Side-chain swaps in a nanobody directed at UPF0102 protein KT71_10337

The target is UPF0102 protein KT71_10337 from Gammaproteobacteria: MVSGDDFEARSAALLKSYGLRILDTQYRCKAGEIDIIACDEHHLLFVEVRARRHRSHGGAAASVNRAKQCRIARCAAYFLNRHPQWCHLPCRFDVIAWEPGCAGQSFEARWIQAAFIT

The starting binder is a nanobody, numbered sequentially along its chain: QLQLVESGGGLVQPGGSLRLSCEASGSVSNILAMAWYRQAPGKQRELVAWISSGGSTGYADSVKGRFTISRDNAKNTVYLQMNSLRPEDTAIYYCAAKQLWGGSLEHHWGKGTPVTVSS

Here is the predicted structure of the unmutated complex.
């Protein structure tokens, strides 16, 4: 996490502003960790929050390598086993990437929905 | 590959009962939950009932008290007992399963079984 900026909290606020319910933050288990777990009536969302001090290419900002994807999926399964009320919802894996804006003075969010499948 | 096969649908009069079955076969390990959804013509698919691997269950408000979901672990089969059926229960009923397979969290669908409630 980038010191002095709480991008996870800002990401949770962004998700809430679009009507999502935050279920947990910084969820940790044996298999890994998930930055934000949220839901709406259609999906259970597992959100990875990323921050860069310099702008990146759009694809690089969204990229989560396969090993990380697998850890997130296993951690999501662990969460679902312990919270069965959510187990029926289709899952979606999102990325919220924070980068400096065009002027470089403030951070802007890029919310990439369905950043990886499974 | 996980396969889901529904059966037990048909034509029934209002007030009647049906029991749907969904048999899971193939790669059946690490199924976290199974569920029944339904889709009436021109409508969105909606959740009916779910059962987790740990035995927890839940129901849509429209079917509570009338439908019961259950599981036979030995047969990898989930059932939906539908009682006091109404014309509004007419739909294609789909079985679904959530599975952790090959490092991925997957959501599988059956082909569906039609249920018609009509005089």
């Amino acid at each position: 996490m980038v010191s002095g900026d709480d991008f996870e909290a800002r990401s949770a606020a962004l998700l809430k502003s679009y009507g999502l319910r935050i279920l947990d933050t910084q969820y940790r288990c044996k298999a890994g960790e998930i930055d934000i777990i949220a839901c709406d009536e259609h999906h259970l969302l597992f959100v990875e929050v990323r921050a860069r001090r310099h702008r990146s290419h759009g694809g690089a900002a969204a990229s989560v390598n396969r090993a990380k994807q697998c850890r997130i999926a296993r951690c999501a399964a662990y969460f679902l086993n312990r919270h069965p009320q959510w187990c029926h919802l289709p899952c979606r894996f999102d990325v919220i990437a924070w980068e400096p804006g065009c002027a470089g003075q403030s951070f802007e969010a890029r919310w990439i929905q369905a950043a990886f499948i499974t | 590959q996980l396969q889901l096969v529904e059966s037990g649908g048909g034509l029934v009069q209002p007030g009647g009962s049906l029991r749907l079955s969904c048999e899971a076969s193939g790669s059946v390990s690490n199924i976290l939950a199974m569920a029944w959804y339904r889709q009436a013509p021109g409508k969105q698919r909606e959740l009916v009932a779910w059962i987790s691997s740990g035995g927890s269950t839940g129901y849509a408000d429209s079917v509570k008290g009338r439908f019961t979901i259950s599981r036979d672990n030995a047969k990898n089969t989930v059932y939906l007992q539908m009682n006091s059926l109404r014309p509004e229960d007419t739909a294609i009923y789909y079985c679904a399963a959530k599975q952790l397979w090959g490092g991925s969290l997957e959501h599988h669908w059956g082909k569906g079984t039609p249920v018609t409630v009509s005089s």

All structures and binding effects here are computed predictions, and experiments might show something different.

The first design, K98N/S104G, is predicted to bind less strongly than the starting nanobody, which remains the incumbent. In CDR3, the long K98 side chain lies against target L80, C87 and C91 and hydrogen-bonds to the backbone of L89. Asparagine keeps that bond and adds one to the C87 backbone, but gives up the packing. Glycine at 104 loosens contact with target T118, and binder L100 and L105 lose some partners. Either swap could be responsible.

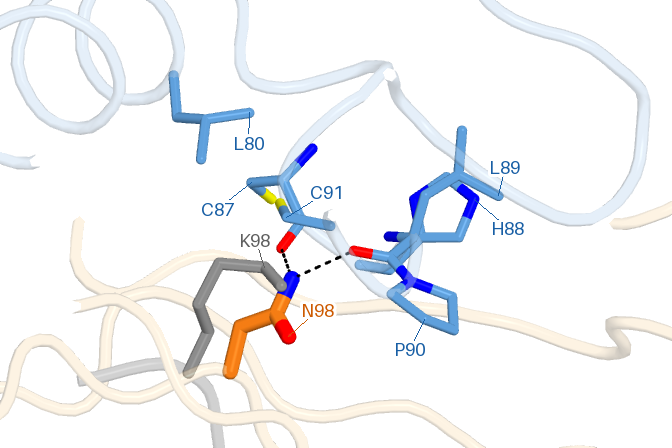
K98N near target L80, C87, L89 and C91, with the old side chain gray, the new one orange and target residues blue. In every panel, a dashed line is a polar contact in that particular model; the discussion ignores those that don't recur across predictions.

For K98N/H107F, predicted affinity improves, and this design becomes the incumbent. N98 again bonds to the backbone of target C87 and L89. Further along CDR3, H107 reaches only target P90, whereas phenylalanine covers H88, L89 and P90. A larger nonpolar ring plausibly suits this loop, although neither swap is tested alone.

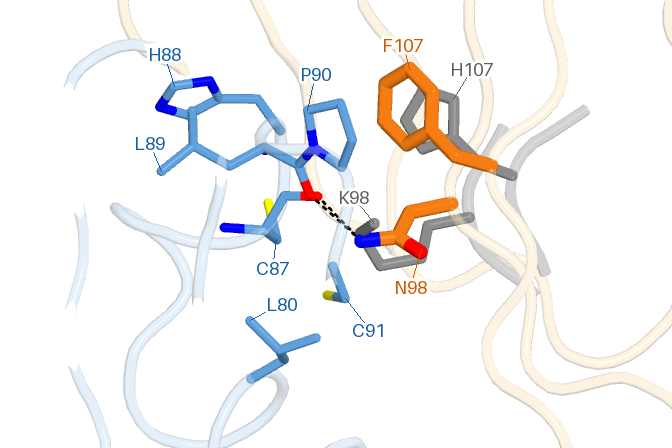
K98N/H107F with target L80 and C87 through C91.

Given S52D/S104N, the design is expected to fall far short of the incumbent. The nanobody docks differently: CDR2 position 52 leaves its faint contact with target P84 and C87 for a salt bridge to R74, while N104 only grazes target C91, R92 and F93. The new charge pair apparently cannot compensate for the lost arrangement.

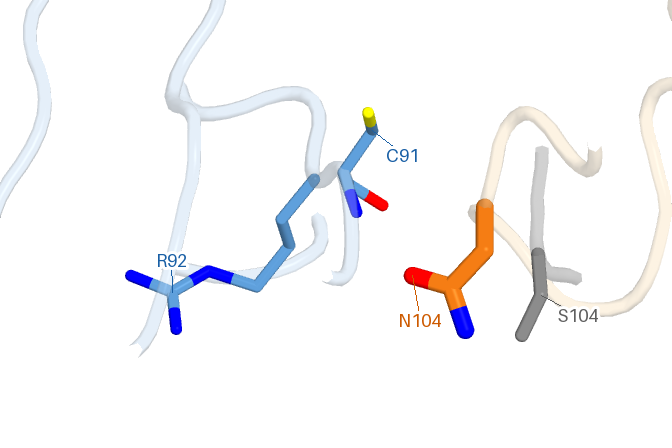
S104N near target C91 and R92, with the old binder laid onto the new pose.

The W50L/N98M change severely hurts predicted binding. In the incumbent, W50 of CDR2 spans target P84, Q85, C87 and H88. Leucine offers much less surface, and methionine cannot reproduce the hydrogen bonds of N98. Either loss could matter, but this design has no reliable placement on the target to inspect.

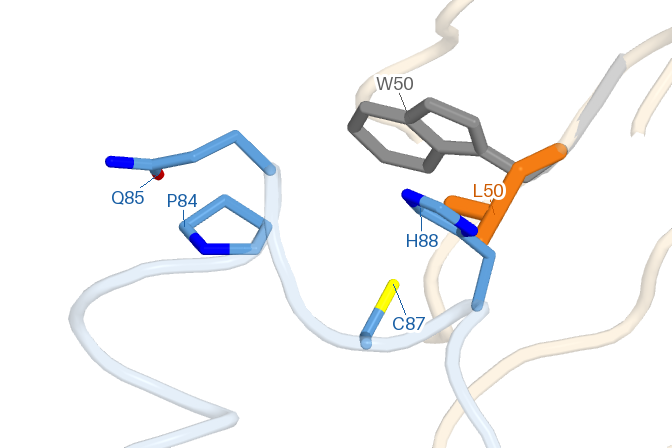
W50L laid onto the earlier pose, beside target P84, Q85, C87 and H88.

S104G alone is predicted to bind less strongly than the incumbent. The serine only brushes target R66, A73 and I117, and glycine makes similarly little contact. Nearby, binder L100 loses target A73 and binder G102 loses its backbone hydrogen bond to target R66, although binder L105 gains contacts with target L80 and T118. The cost may come from glycine letting CDR3 settle differently.

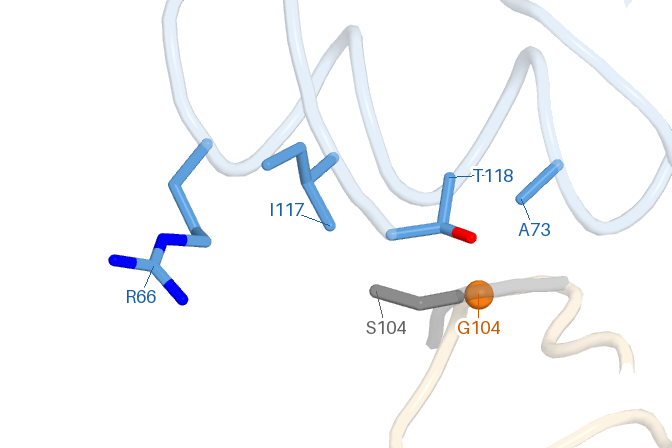
S104G among target R66, A73, I117 and T118.

For L32T/F107W, predicted affinity holds steady, and the incumbent stays. L32 in CDR1 rests on target A77 and L80, while threonine merely skims C87. Position 107 leaves the target's H88 to P90 loop for R92, F93, A114 and F116, with a backbone hydrogen bond to T118. Because the whole nanobody sits differently, the tie says little about either swap in the original orientation.

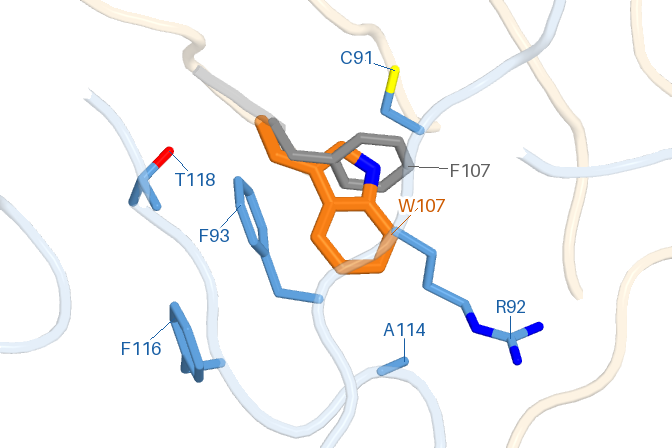
F107W near target R92, F93, A114, F116 and T118, with the old binder laid onto the new pose.

Given L100Y/E106Y, the design is expected to surpass the incumbent, and both CDR3 swaps are carried forward. L100 touches target A73, whereas tyrosine lies along R74 and A77 of the same helix. E106 has no stable partner, but its replacement meets target T118. Binder L105 also gains target L80, while N98 loses its bond to target L89. The rings probably help by covering more surface, though their shares cannot be separated here.

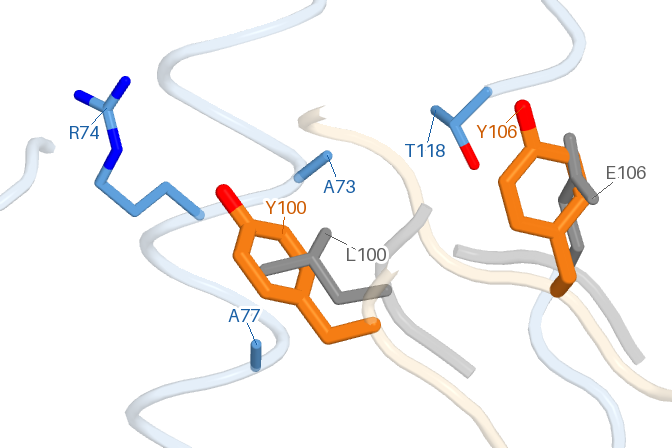
L100Y/E106Y with target A73, R74, A77 and T118.

The A33G change helps predicted binding and joins the incumbent. Removing this CDR1 methyl group weakens direct contact with target C87, yet binder A35 now meets target H88, binder S52 meets target P84, and N98 regains its bond to the target L89 backbone. The smaller residue seems to let its neighbours approach more closely.

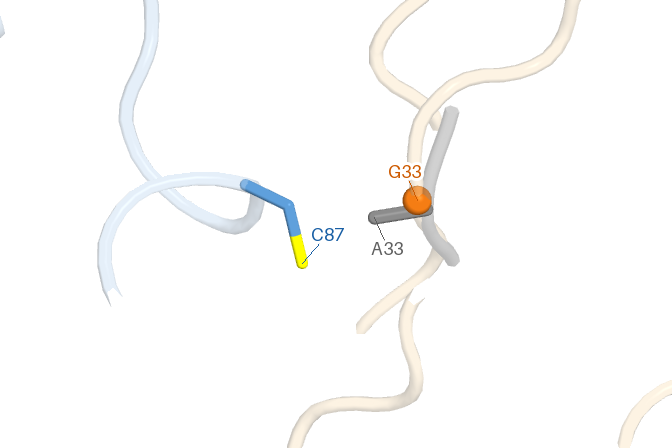
A33G beside target C87.

On this new background, S104G is predicted to bind about as strongly as the incumbent and is not kept. Serine rests against target T118, while glycine only grazes it and A73. This time no contacts are lost elsewhere, which suggests that the earlier penalty depends on the surrounding residues.

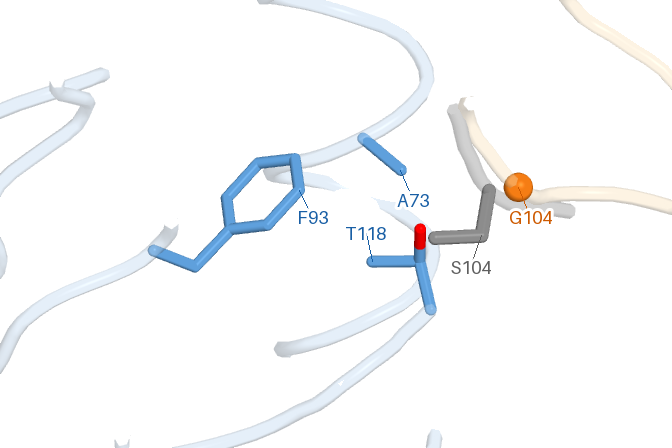
S104G near target A73, F93 and T118.

For Y100R/Y106N, predicted affinity declines sharply. Y100 covers target A73, R74 and A77, but arginine keeps only the A77 packing and brings its positive charge close to that of R74. Asparagine at 106 nearly loses target T118. Charge repulsion and the loss of aromatic surface may both contribute.

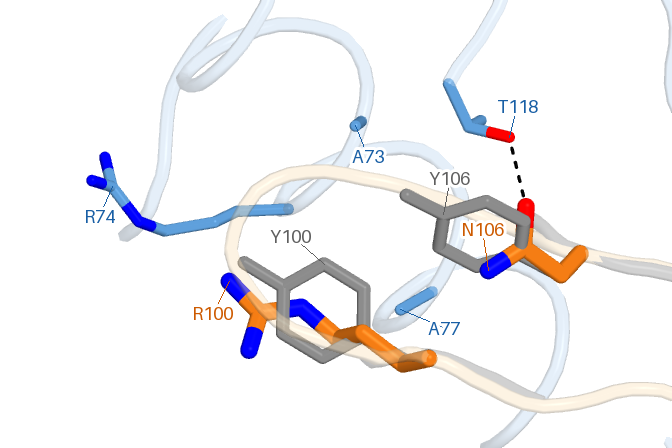
Y100R/Y106N with target A73, R74, A77 and T118.

Given Y100I, the design is expected to fall far below the incumbent. Isoleucine retains target A77 but loses A73 and R74. This single swap introduces no charge, so it shows the value of the tyrosine itself, whose long, flat side chain probably spans the helix as a short, branched one cannot.

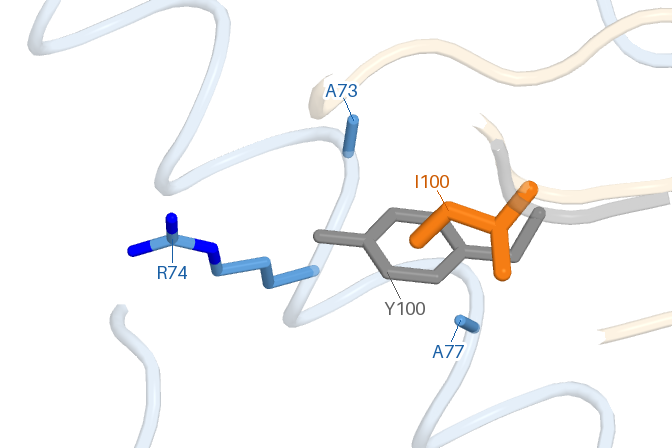
Y100I against target A73, R74 and A77.

The A35Y/S52L change greatly hurts predicted binding. A35 in CDR1 and S52 in CDR2 are small residues lying against target H88 and P84, respectively. No dependable complex emerges with the larger pair, so crowding at one or both sites is a reasonable but unconfirmed explanation.

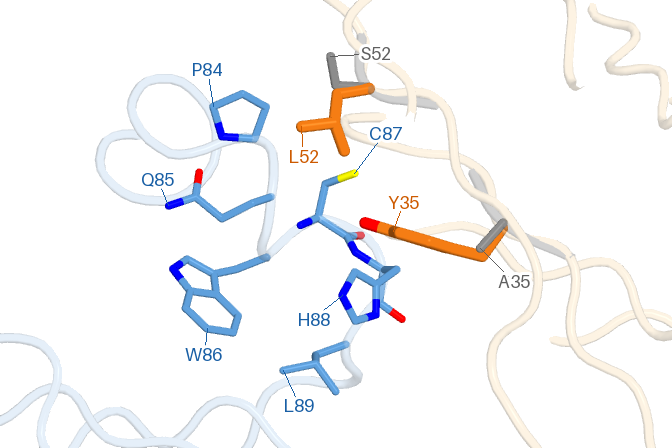
A35Y/S52L laid onto the earlier pose, beside target P84 through L89.

The S56K/S104G design is predicted to bind about as strongly as the incumbent, which is retained. Lysine at CDR2 position 56 touches target P84 as serine does, and G104 again eases away from target T118. Binder Y106 gains a hydrogen bond to the T118 backbone while binder L105 loses target A76 and A77, changes that may offset each other.

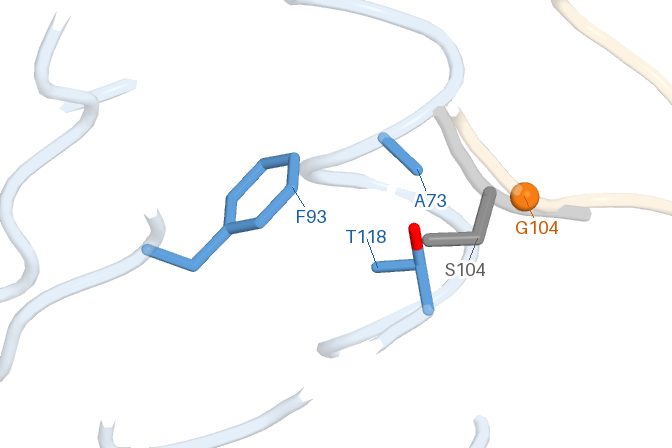
S104G with target A73, F93 and T118.

For N30G/S56K, predicted affinity is essentially unchanged, and neither swap is kept. Position 30 in CDR1 makes no lasting target contact with either side chain, and K56 simply preserves the contact with target P84.

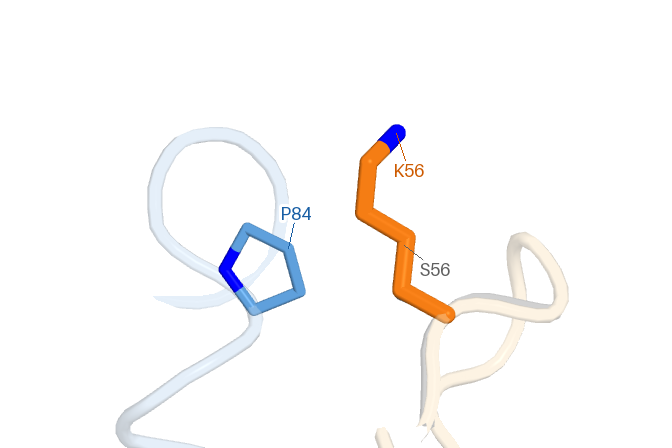
S56K beside target P84.

Given V28I, the design is expected to equal the incumbent, without replacing it. Neither valine nor isoleucine at this CDR1 position steadily engages the target, so the extra carbon presumably adds nothing to the interface.

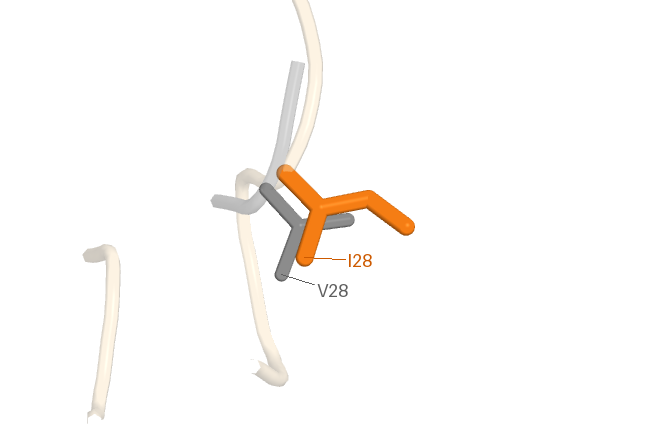
V28I, with no target residue close enough to be drawn.

The combined V28I/S56K change is neutral for predicted binding and is also set aside. I28 stays off the interface and K56 stays on target P84, with no sign that the swaps reinforce each other.

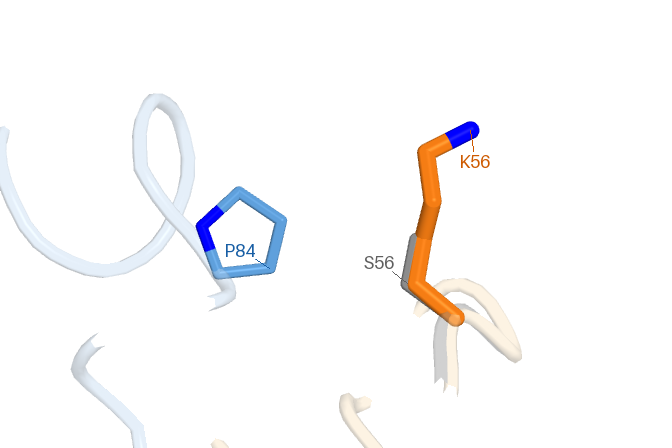
S56K and the neighbouring target P84.

S56K alone is predicted to bind about as strongly as the incumbent. Both side chains meet target P84, and the added length and charge find no new partner, so serine is retained.

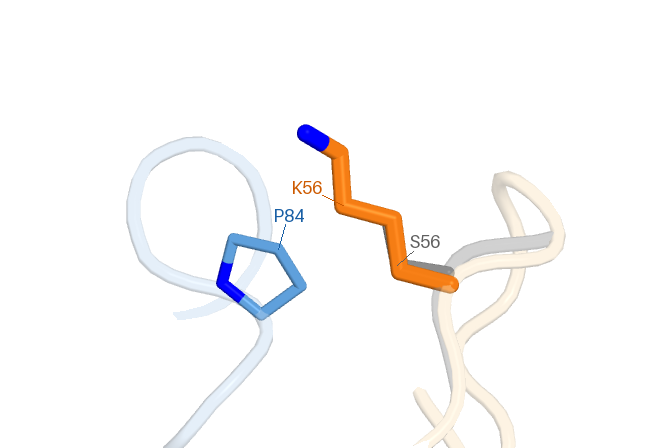
S56K next to target P84.

The best design carries A33G/K98N/L100Y/E106Y/H107F and is predicted to bind far more strongly than the starting nanobody, through a confidently modelled interface: QLQLVESGGGLVQPGGSLRLSCEASGSVSNILGMAWYRQAPGKQRELVAWISSGGSTGYADSVKGRFTISRDNAKNTVYLQMNSLRPEDTAIYYCAANQYWGGSLYFHWGKGTPVTVSS

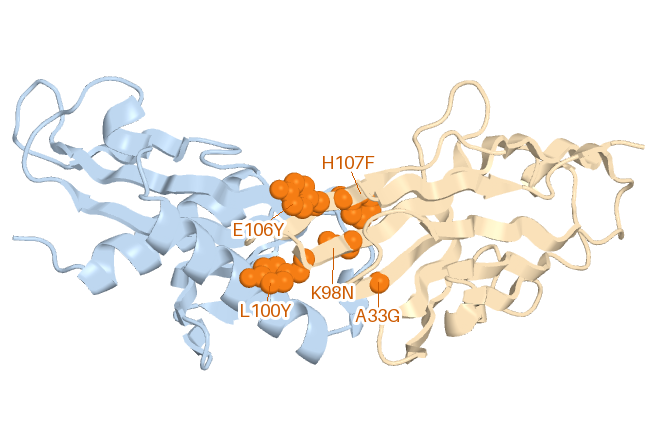
The final complex, with the target pale blue, the binder pale orange and side chains that differ from the start as orange spheres.

The predictions favor a binder that fits closely around the target's P84 to P90 stretch. Binder W50 and F107 supply broad aromatic surfaces, framework L47 rests on target H88, and binder N98 and framework Y37 hydrogen-bond to the target backbone. Between them, small residues appear to leave the necessary room: glycine at 33, alanine at 35 and serine at 52. On the adjoining helix, the predictions favor tyrosine at binder position 100, across target A73, R74 and A77. Binder L32 and L105 provide nonpolar contact around target A77 and L80, with L105 also reaching target C91 and F93, while binder S104 and Y106 meet target T118.

The predictions argue against isoleucine at binder position 100, and probably against a positive charge there beside target R74. They also disfavor the paired swaps that enlarge positions 35 and 52, replace W50 and N98, or introduce D52 with N104. Glycine at 104 is neutral at best, and the swaps tried at 28, 30 and 56 are tolerated without predicted gain.